Interviewer: The target is a bacterial nitroreductase, with this sequence: MNLKELIRSRRTIHQFKDEPVSWDLVEEALELSLWAPNHKLTEPWRYISANPEQRQQLVDLAVDLKKQKESEFSETKEKALRKKLSAPAHWIFLGISKSADPRTFEEDQATMACSVQIISLVLWEKGIGTKWSTGKFSIHPETYKILDISPDEIYLMGVLFIGIPDLIPAPPKKKAPGTFW

The starting antibody Fv has this sequence: VH: EVQLQESGPSLVKPSQTLSLTCSVTGDSFGSKTSSWIRKFPGNKLEYMGYIFAFFQNQYHPSLKSRISITRDTSKNQHYLQLSSVTTEDTATYYCANSIRDYWGEGTLVTVSA VL: DIVLTQSPATLSVTPGDSVSLSCRASQSISKALHWYQQKSHESPRLLIKYADELLSGIPSRFSGSGSGTDFTLSINSVETEDFGMYFCQQPVQPPSTFGGGTKLEIK

The two are predicted to dock like this:
Amino acid sequence: MNLKELIRSRRTIHQFKDEPVSWDLVEEALELSLWAPNHKLTEPWRYISANPEQRQQLVDLAVDLKKQKESEFSETKEKALRKKLSAPAHWIFLGISKSADPRTFEEDQATMACSVQIISLVLWEKGIGTKWSTGKFSIHPETYKILDISPDEIYLMGVLFIGIPDLIPAPPKKKAPGTFW
Amino acid sequence: EVQLQESGPSLVKPSQTLSLTCSVTGDSFGSKTSSWIRKFPGNKLEYMGYIFAFFQNQYHPSLKSRISITRDTSKNQHYLQLSSVTTEDTATYYCANSIRDYWGEGTLVTVSA
Amino acid sequence: DIVLTQSPATLSVTPGDSVSLSCRASQSISKALHWYQQKSHESPRLLIKYADELLSGIPSRFSGSGSGTDFTLSINSVETEDFGMYFCQQPVQPPSTFGGGTKLEIK
């Protein structure tokens, strides 16, 4: 698959098969993500995985937050959410080291987004899908406690779900980005 | 070509901290990641842990309270520290790259009074 | 933890024999299984990745097969340089685990 085909075919995956993915493939993608452009070479990327116990605690948190948001959250909806969150083979929390300089902090967020896109394309070439989720549970204060990380040192930008696609969405219709000169 | 080499003491007393260095040459990318594996007497292999520069370190659950893997990118070196060793930690220790197609020569560490 | 069980523990053969080494996983790992060789006084050497992908420089008499829980390393016409330990490894969930090994020795 050439680069143009890879870029055009990549989809965010919302439904994953409950199938294993080799961690070696994730490691390769993470190593390649270091080639993301990084102004001033701050190297701000922080990737955090969750062990099985932490992952269970995070699923519980996600369910609890949904219950708080919805006045009637059925047992059927809870079972569906737990199954959906358990299906991805890997979770990687996405963070950056905090900078006191606001410009550096803004630029560090941009290089993390570049890193995530590199990861997604590398994995997509291998038939592995991803979803970058920024839902409340992925950046919640309790998430920092569960992951054993300090909010004074790391700023979470969400979680990357990684797995074998169960459904590949149809490509979106692309509109012109506006008037060009 | 990537080359890895372990170095450190060959004899450590019980209750002390075992400290090993992995020196990497031939690929600056390899300086960002390292795995540590040990081989016990009787030919059993144990994956001890792995470090990626910007990733939270992953350690074998049985070693979590005693192990530290760190790096110095300016020296292209990775370090293994294993505290409170016992004779059961006697093994040949290897460093390897992330996909383990390059390994160091290994270093035998004996834990004995 | 995913447990890998290798059998037999020891396999005694004459050079020229063809052999098969077994690795069983305690749960499905799809094709995510690696095979290593370790000769006396050497470091482990990766032979096969992802069950059946032979690494560059490894003789074609080596092959791998399997998926799910049952995996096989085959050596067609064993040569004297092939004697040593063989390990399987699953890299599905960190930290990865190794099988207990099969010793291939001269009869």

Designer: All structures and effects on binding here are computed, not measured, and reflect how a structure prediction model judges the interface.

Interviewer: With each chain numbered sequentially, H: and L: marking the antibody's heavy and light chains, and target residues unprefixed, the first step is H:phenylalanine 29 to arginine. What happens?

Designer: This CDR-H1 phenylalanine only grazes Glu31, Leu34 and Trp35. Predicted binding is reduced. The arginine just brushes Trp35, and H:Phe55 loses its contact with Ile92. The ring may help shape the loop. The starting design remains the running best, the base for every step until something beats it.

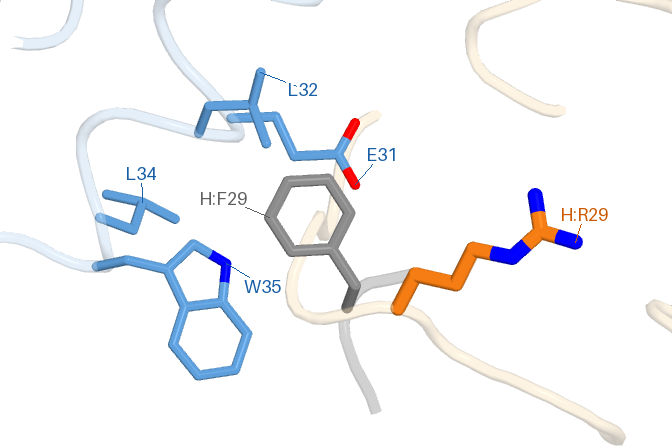
H:phenylalanine 29 to arginine, with the old side chain gray, the new one orange, and target residues including Glu31, Leu34 and Trp35 blue. Dashes in these pictures mark polar contacts in a single prediction; only those that persist from model to model count as bonds in the text.

Interviewer: What about L:serine 30 to leucine?

Designer: The serine, in CDR-L1, rests against Pro20. Predicted binding is far weaker. The complex cannot be placed reliably, so there are no contacts to explain the loss.

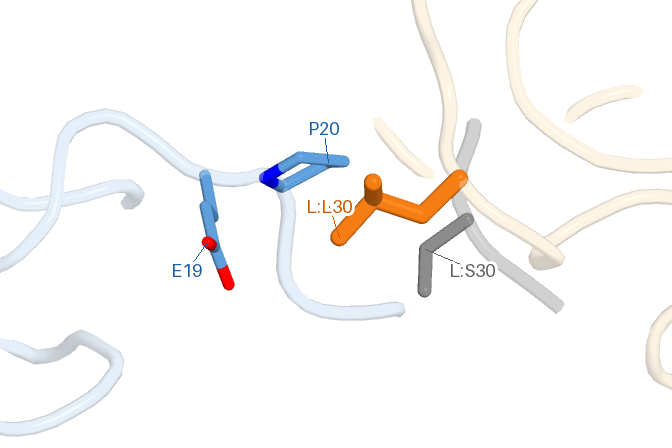
L:serine 30 to leucine, beside Glu19 and Pro20.

Interviewer: And L:serine 30 to arginine?

Designer: Starting from the same contact with Pro20, this is a predicted loss. The arginine touches Glu19, Pro20 and Ile164 and forms a salt bridge with Glu19. Those additions may not repay the cost of fitting a long side chain here.

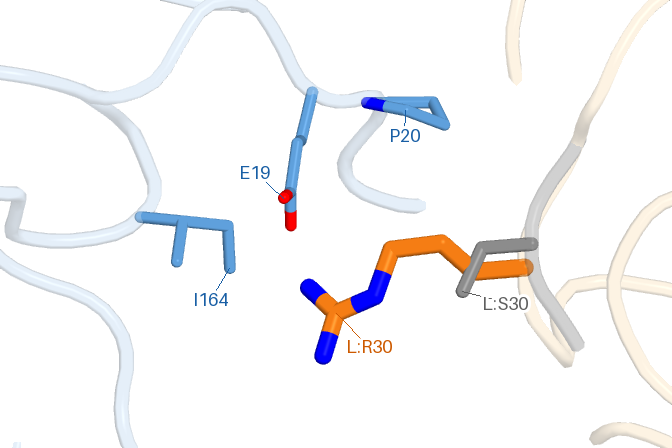
L:serine 30 to arginine, with Glu19, Pro20 and Ile164.

Interviewer: How does H:alanine 53 to lysine fare?

Designer: This CDR-H2 alanine has no lasting contact with the target. Predicted binding is essentially unchanged, and the edit is not kept. The lysine pairs with Glu43, but H:Gln56 loses its backbone hydrogen bond to Tyr47, so the effects may cancel.

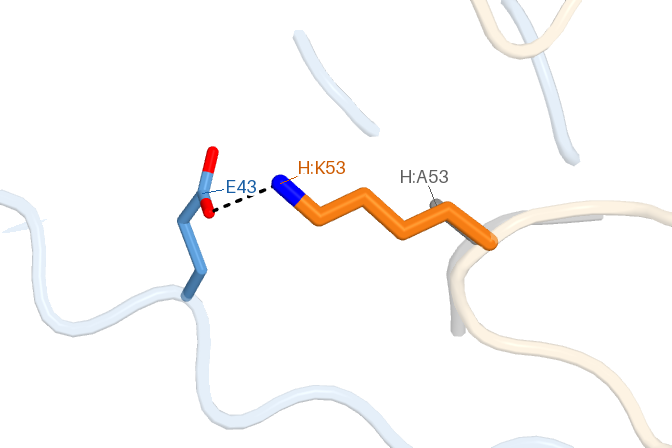
H:alanine 53 to lysine, with Glu43.

Interviewer: What does H:tyrosine 50 to phenylalanine do?

Designer: The tyrosine, also in CDR-H2, lies against Glu27. The modelled interaction stays about the same. Phenylalanine keeps that contact, suggesting the hydroxyl adds little in this design. The running best retains tyrosine.

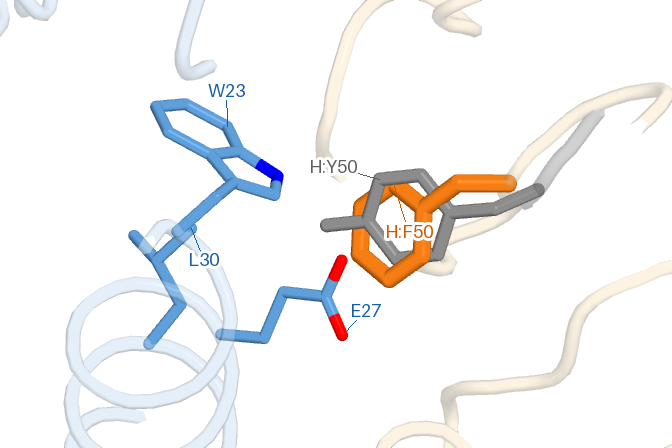
H:tyrosine 50 to phenylalanine, with Trp23, Glu27 and Leu30.

Interviewer: And L:serine 30 to isoleucine?

Designer: Again the serine on Pro20 is replaced. The predicted loss is large, with no dependable placement of the antibody. All three larger residues do worse, the hydrophobic ones most, so this position seems to suit something small and polar.

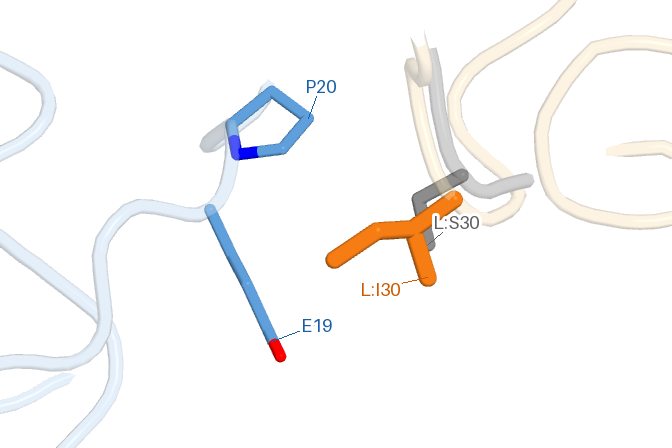
L:serine 30 to isoleucine, beside Glu19 and Pro20.

Interviewer: What comes of L:alanine 32 to asparagine?

Designer: The alanine, in CDR-L1, touches Ser22. Predicted binding is improved, and this becomes the running best. Asparagine touches the same residue, so the contacts do not explain the gain, though an amide may suit that polar neighbor.

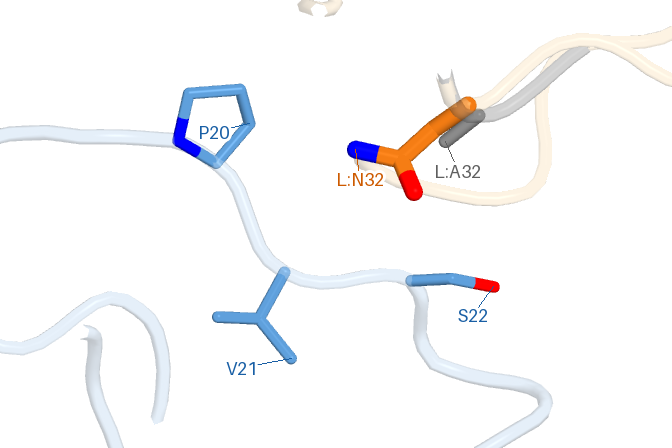
L:alanine 32 to asparagine, with Pro20, Val21 and Ser22.

Interviewer: How about H:arginine 100 to asparagine?

Designer: This CDR-H3 arginine forms a salt bridge with Asp24. The edit is expected to reduce affinity. Asparagine makes no stable contact, H:Ser98 loses its hydrogen bond to Glu31, and L:Pro91 comes off Asp24. The position probably needs arginine's reach and charge.

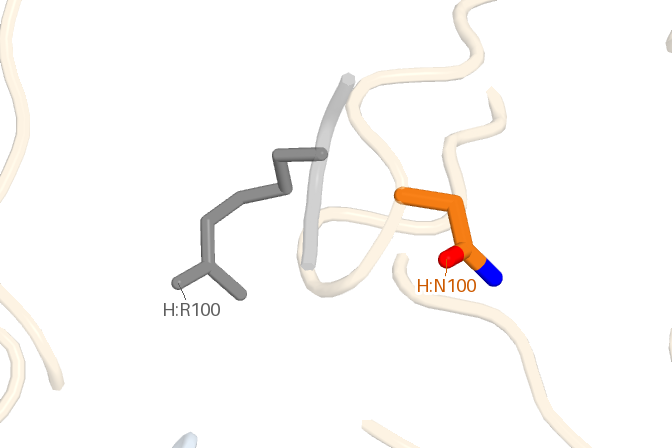
H:arginine 100 to asparagine, with the old binder overlaid on the new pose and no target residue near enough to draw.

Interviewer: What happens with H:phenylalanine 52 to lysine?

Designer: This CDR-H2 ring sits against Leu30, Glu31 and Leu34 on a target helix. The modelled interaction gets much weaker. Lysine touches Glu27 instead, and L:Pro91 loses contact with Asp24. A flexible, charged chain is probably a poor cover for the two leucines, even with acids nearby.

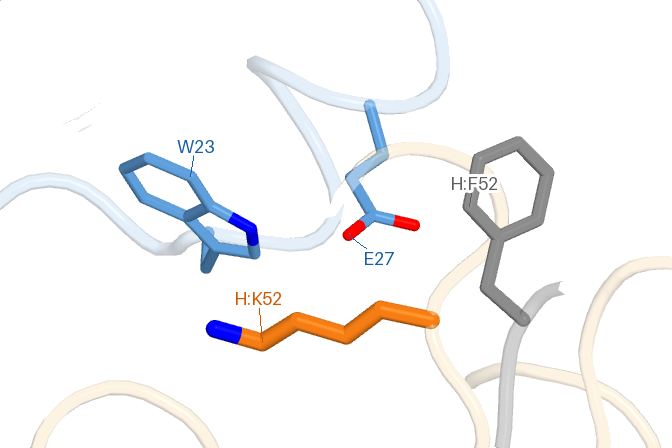
H:phenylalanine 52 to lysine, with Trp23 and Glu27 and the old binder overlaid on the new pose.

Interviewer: And L:asparagine 32 to aspartate?

Designer: The asparagine contacts Ser22. Predicted binding is greatly reduced, and no trustworthy pose emerges. The two side chains are similar in size, so the likely cause is the negative charge, facing a target stretch that already carries Asp24 and Glu27.

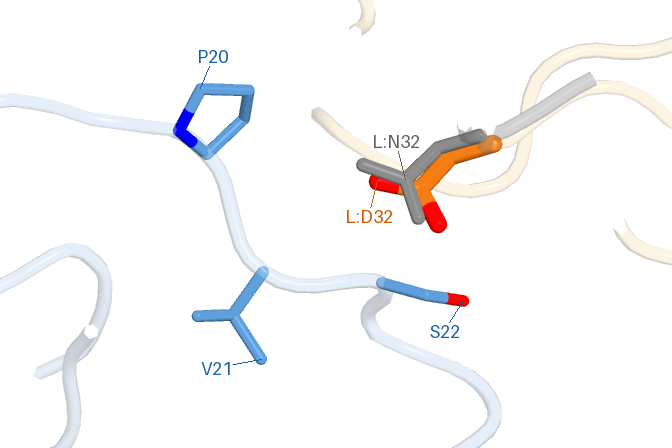
L:asparagine 32 to aspartate, with Pro20, Val21 and Ser22.

Interviewer: This step pairs H:arginine 100 to isoleucine with L:valine 92 to leucine. What follows?

Designer: The arginine bridges to Asp24, and the CDR-L3 valine touches Pro20. Together the edits give a large predicted loss, leaving the pose uncertain. Removing the salt bridge plausibly contributes, as with asparagine at that position, but the two effects cannot be separated.

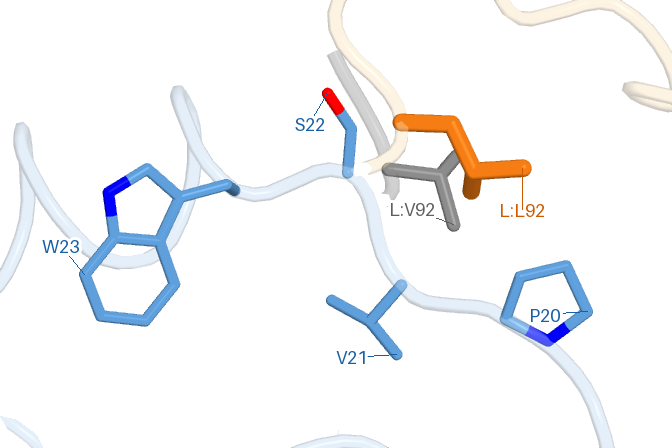
L:valine 92 to leucine, with Pro20, Val21, Ser22 and Trp23.

Interviewer: What about L:histidine 34 to alanine?

Designer: This CDR-L1 histidine hydrogen-bonds to Asp24. Predicted binding is weaker. Alanine makes no steady contact, L:Tyr50 comes off Ser22, and L:Pro91 off Asp24. H:Phe29 gains contact with Glu31 and H:Tyr50 a hydrogen bond to Glu27, but these apparently cannot offset the losses around Asp24.

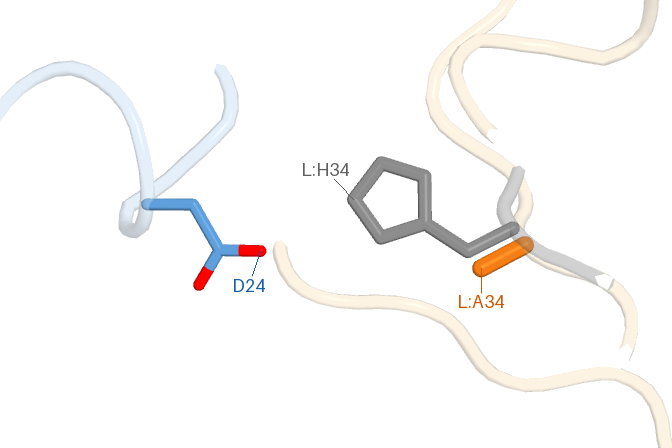
L:histidine 34 to alanine, with Asp24.

Interviewer: And H:phenylalanine 52 to tyrosine?

Designer: This is the ring on Leu30, Glu31 and Leu34. The edit is expected to reduce affinity. Tyrosine hydrogen-bonds to the Leu30 backbone and touches Leu30 and Tyr47, but leaves Glu31 and Leu34, while H:Phe29 picks up Glu31. Taken with the lysine result, this suggests the site prefers a purely nonpolar ring.

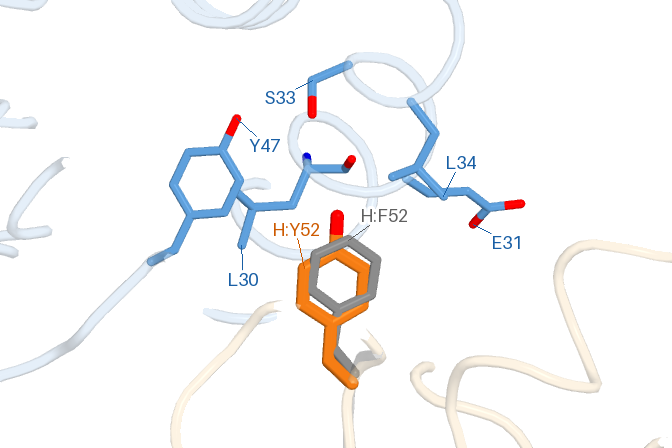
H:phenylalanine 52 to tyrosine, with Leu30, Glu31, Leu34 and Tyr47.

Interviewer: What do H:threonine 33 to serine and H:glutamine 56 to asparagine do together?

Designer: The CDR-H1 threonine leans on Glu31. The CDR-H2 glutamine touches Ile48 and shares a backbone hydrogen bond with Tyr47. Predicted binding is stronger, and both edits join the running best.

The serine hydrogen-bonds to Glu31. The asparagine keeps the glutamine's contacts and adds hydrogen bonds to the backbone and side chain of Ser49. Elsewhere, L:Val92 gains contact with Val21 and L:Pro94 with Trp23, while L:Pro91 leaves Asp24. The smaller side chains may position their polar groups better, but neither edit can be credited alone.

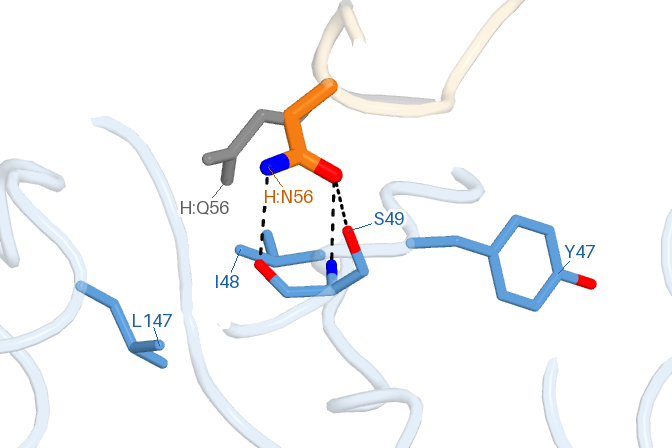
H:glutamine 56 to asparagine, with Tyr47, Ile48 and Ser49.

Interviewer: How does L:serine 96 to arginine fare?

Designer: This CDR-L3 serine has no consistent target partner. The modelled interaction gets stronger, so the edit is carried forward. Arginine lies against Trp23 and forms salt bridges with Asp24 and Glu27, and H:Tyr50 gains a hydrogen bond to Glu31. A long, positive side chain seems to reach an acidic patch that serine cannot.

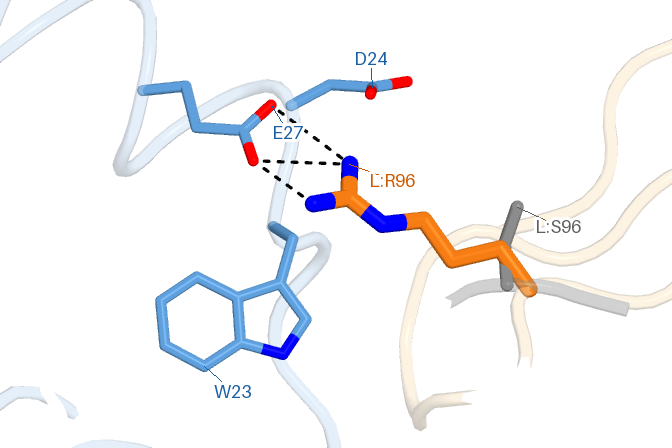
L:serine 96 to arginine, with Trp23, Asp24 and Glu27.

Interviewer: What about H:tyrosine 50 to phenylalanine with H:phenylalanine 55 to asparagine?

Designer: The tyrosine now touches Glu27 and bonds to Glu31. H:Phe55, in CDR-H2, nestles among Trp23, Leu30, Tyr47, Ser49 and Ile92. Predicted binding is reduced.

H:Phe50 keeps only Glu27, and H:Asn55 has no stable contact. H:Phe54 loses Leu34 and its backbone bond to Tyr47, and H:Phe29 loses Glu31, although H:Phe52 and H:Asn56 gain contacts with Tyr47. Vacating the hydrophobic patch is a plausible cause, but the hydroxyl of H:Tyr50 now has a partner, so its removal may matter too.

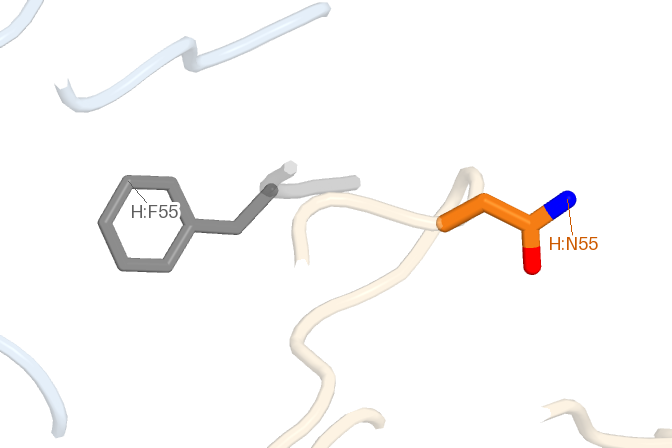
H:phenylalanine 55 to asparagine, with the old binder overlaid on the new pose and no target residue near enough to draw.

Interviewer: And L:proline 94 to isoleucine?

Designer: The CDR-L3 proline rests on Trp23. This is a predicted gain, and it becomes the running best. Isoleucine also touches Trp23, so the contacts leave the gain unexplained. It may fit the ring more closely or let the loop relax.

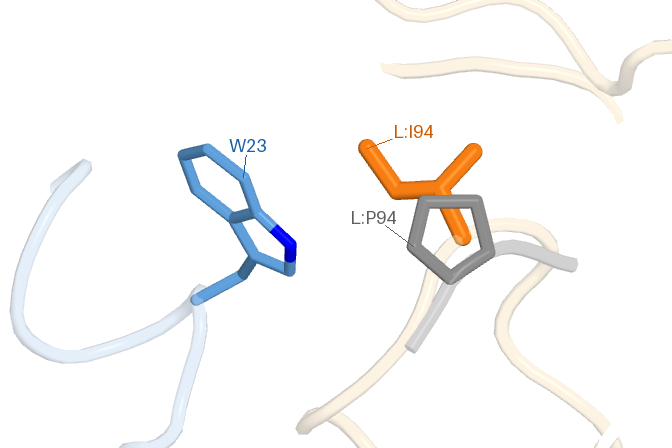
L:proline 94 to isoleucine, with Trp23.

Interviewer: Which design is best overall?

Designer: It carries H:Ser33, H:Asn56, L:Asn32, L:Ile94 and L:Arg96, and its predicted binding is far stronger than the starting design's, with a confidently modelled interface. Its sequence is: VH: EVQLQESGPSLVKPSQTLSLTCSVTGDSFGSKSSSWIRKFPGNKLEYMGYIFAFFNNQYHPSLKSRISITRDTSKNQHYLQLSSVTTEDTATYYCANSIRDYWGEGTLVTVSA VL: DIVLTQSPATLSVTPGDSVSLSCRASQSISKNLHWYQQKSHESPRLLIKYADELLSGIPSRFSGSGSGTDFTLSINSVETEDFGMYFCQQPVQIPRTFGGGTKLEIK

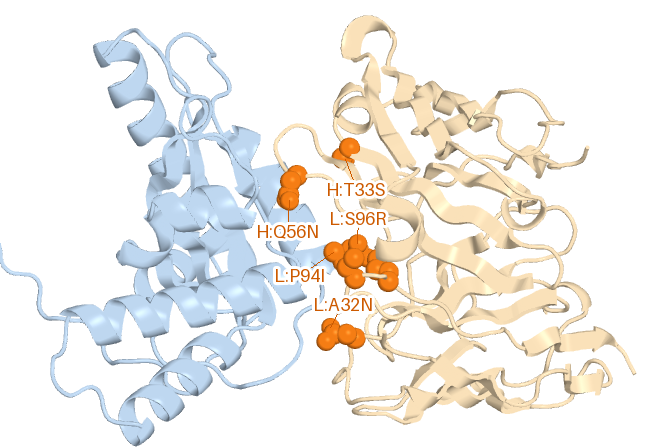
The whole final complex, with the target pale blue, the binder pale orange, and side chains that differ from the start as orange spheres.

Interviewer: What does this target want from a binder?

Designer: The predictions favor nonpolar rings in CDR-H2. H:Phe52 covers Leu30 and Leu34, H:Phe55 sits among Trp23, Tyr47 and Ile92, and the unedited H:Phe54 meets Leu34 and Trp45. Beside them, they favor compact hydrogen-bonding residues, tested only as a pair: H:Ser33 at Glu31 and H:Asn56 along the Tyr47 to Ser49 strand.

For the acidic patch, they favor positive charges and hydrogen-bond donors: H:Arg100 and L:His34 at Asp24, and L:Arg96 spanning Asp24 and Glu27. Nearby, they favor hydrophobic L:Ile94 on Trp23, neutral polar L:Asn32, and small L:Ser30 on Pro20.

They count against enlarging L:Ser30, putting an acid in place of L:Asn32, removing the partners of Asp24, or making H:Phe29, H:Phe52 or probably H:Phe55 more polar. A new salt bridge or hydrogen bond alone does not ensure a predicted gain, especially when existing contacts are lost with it.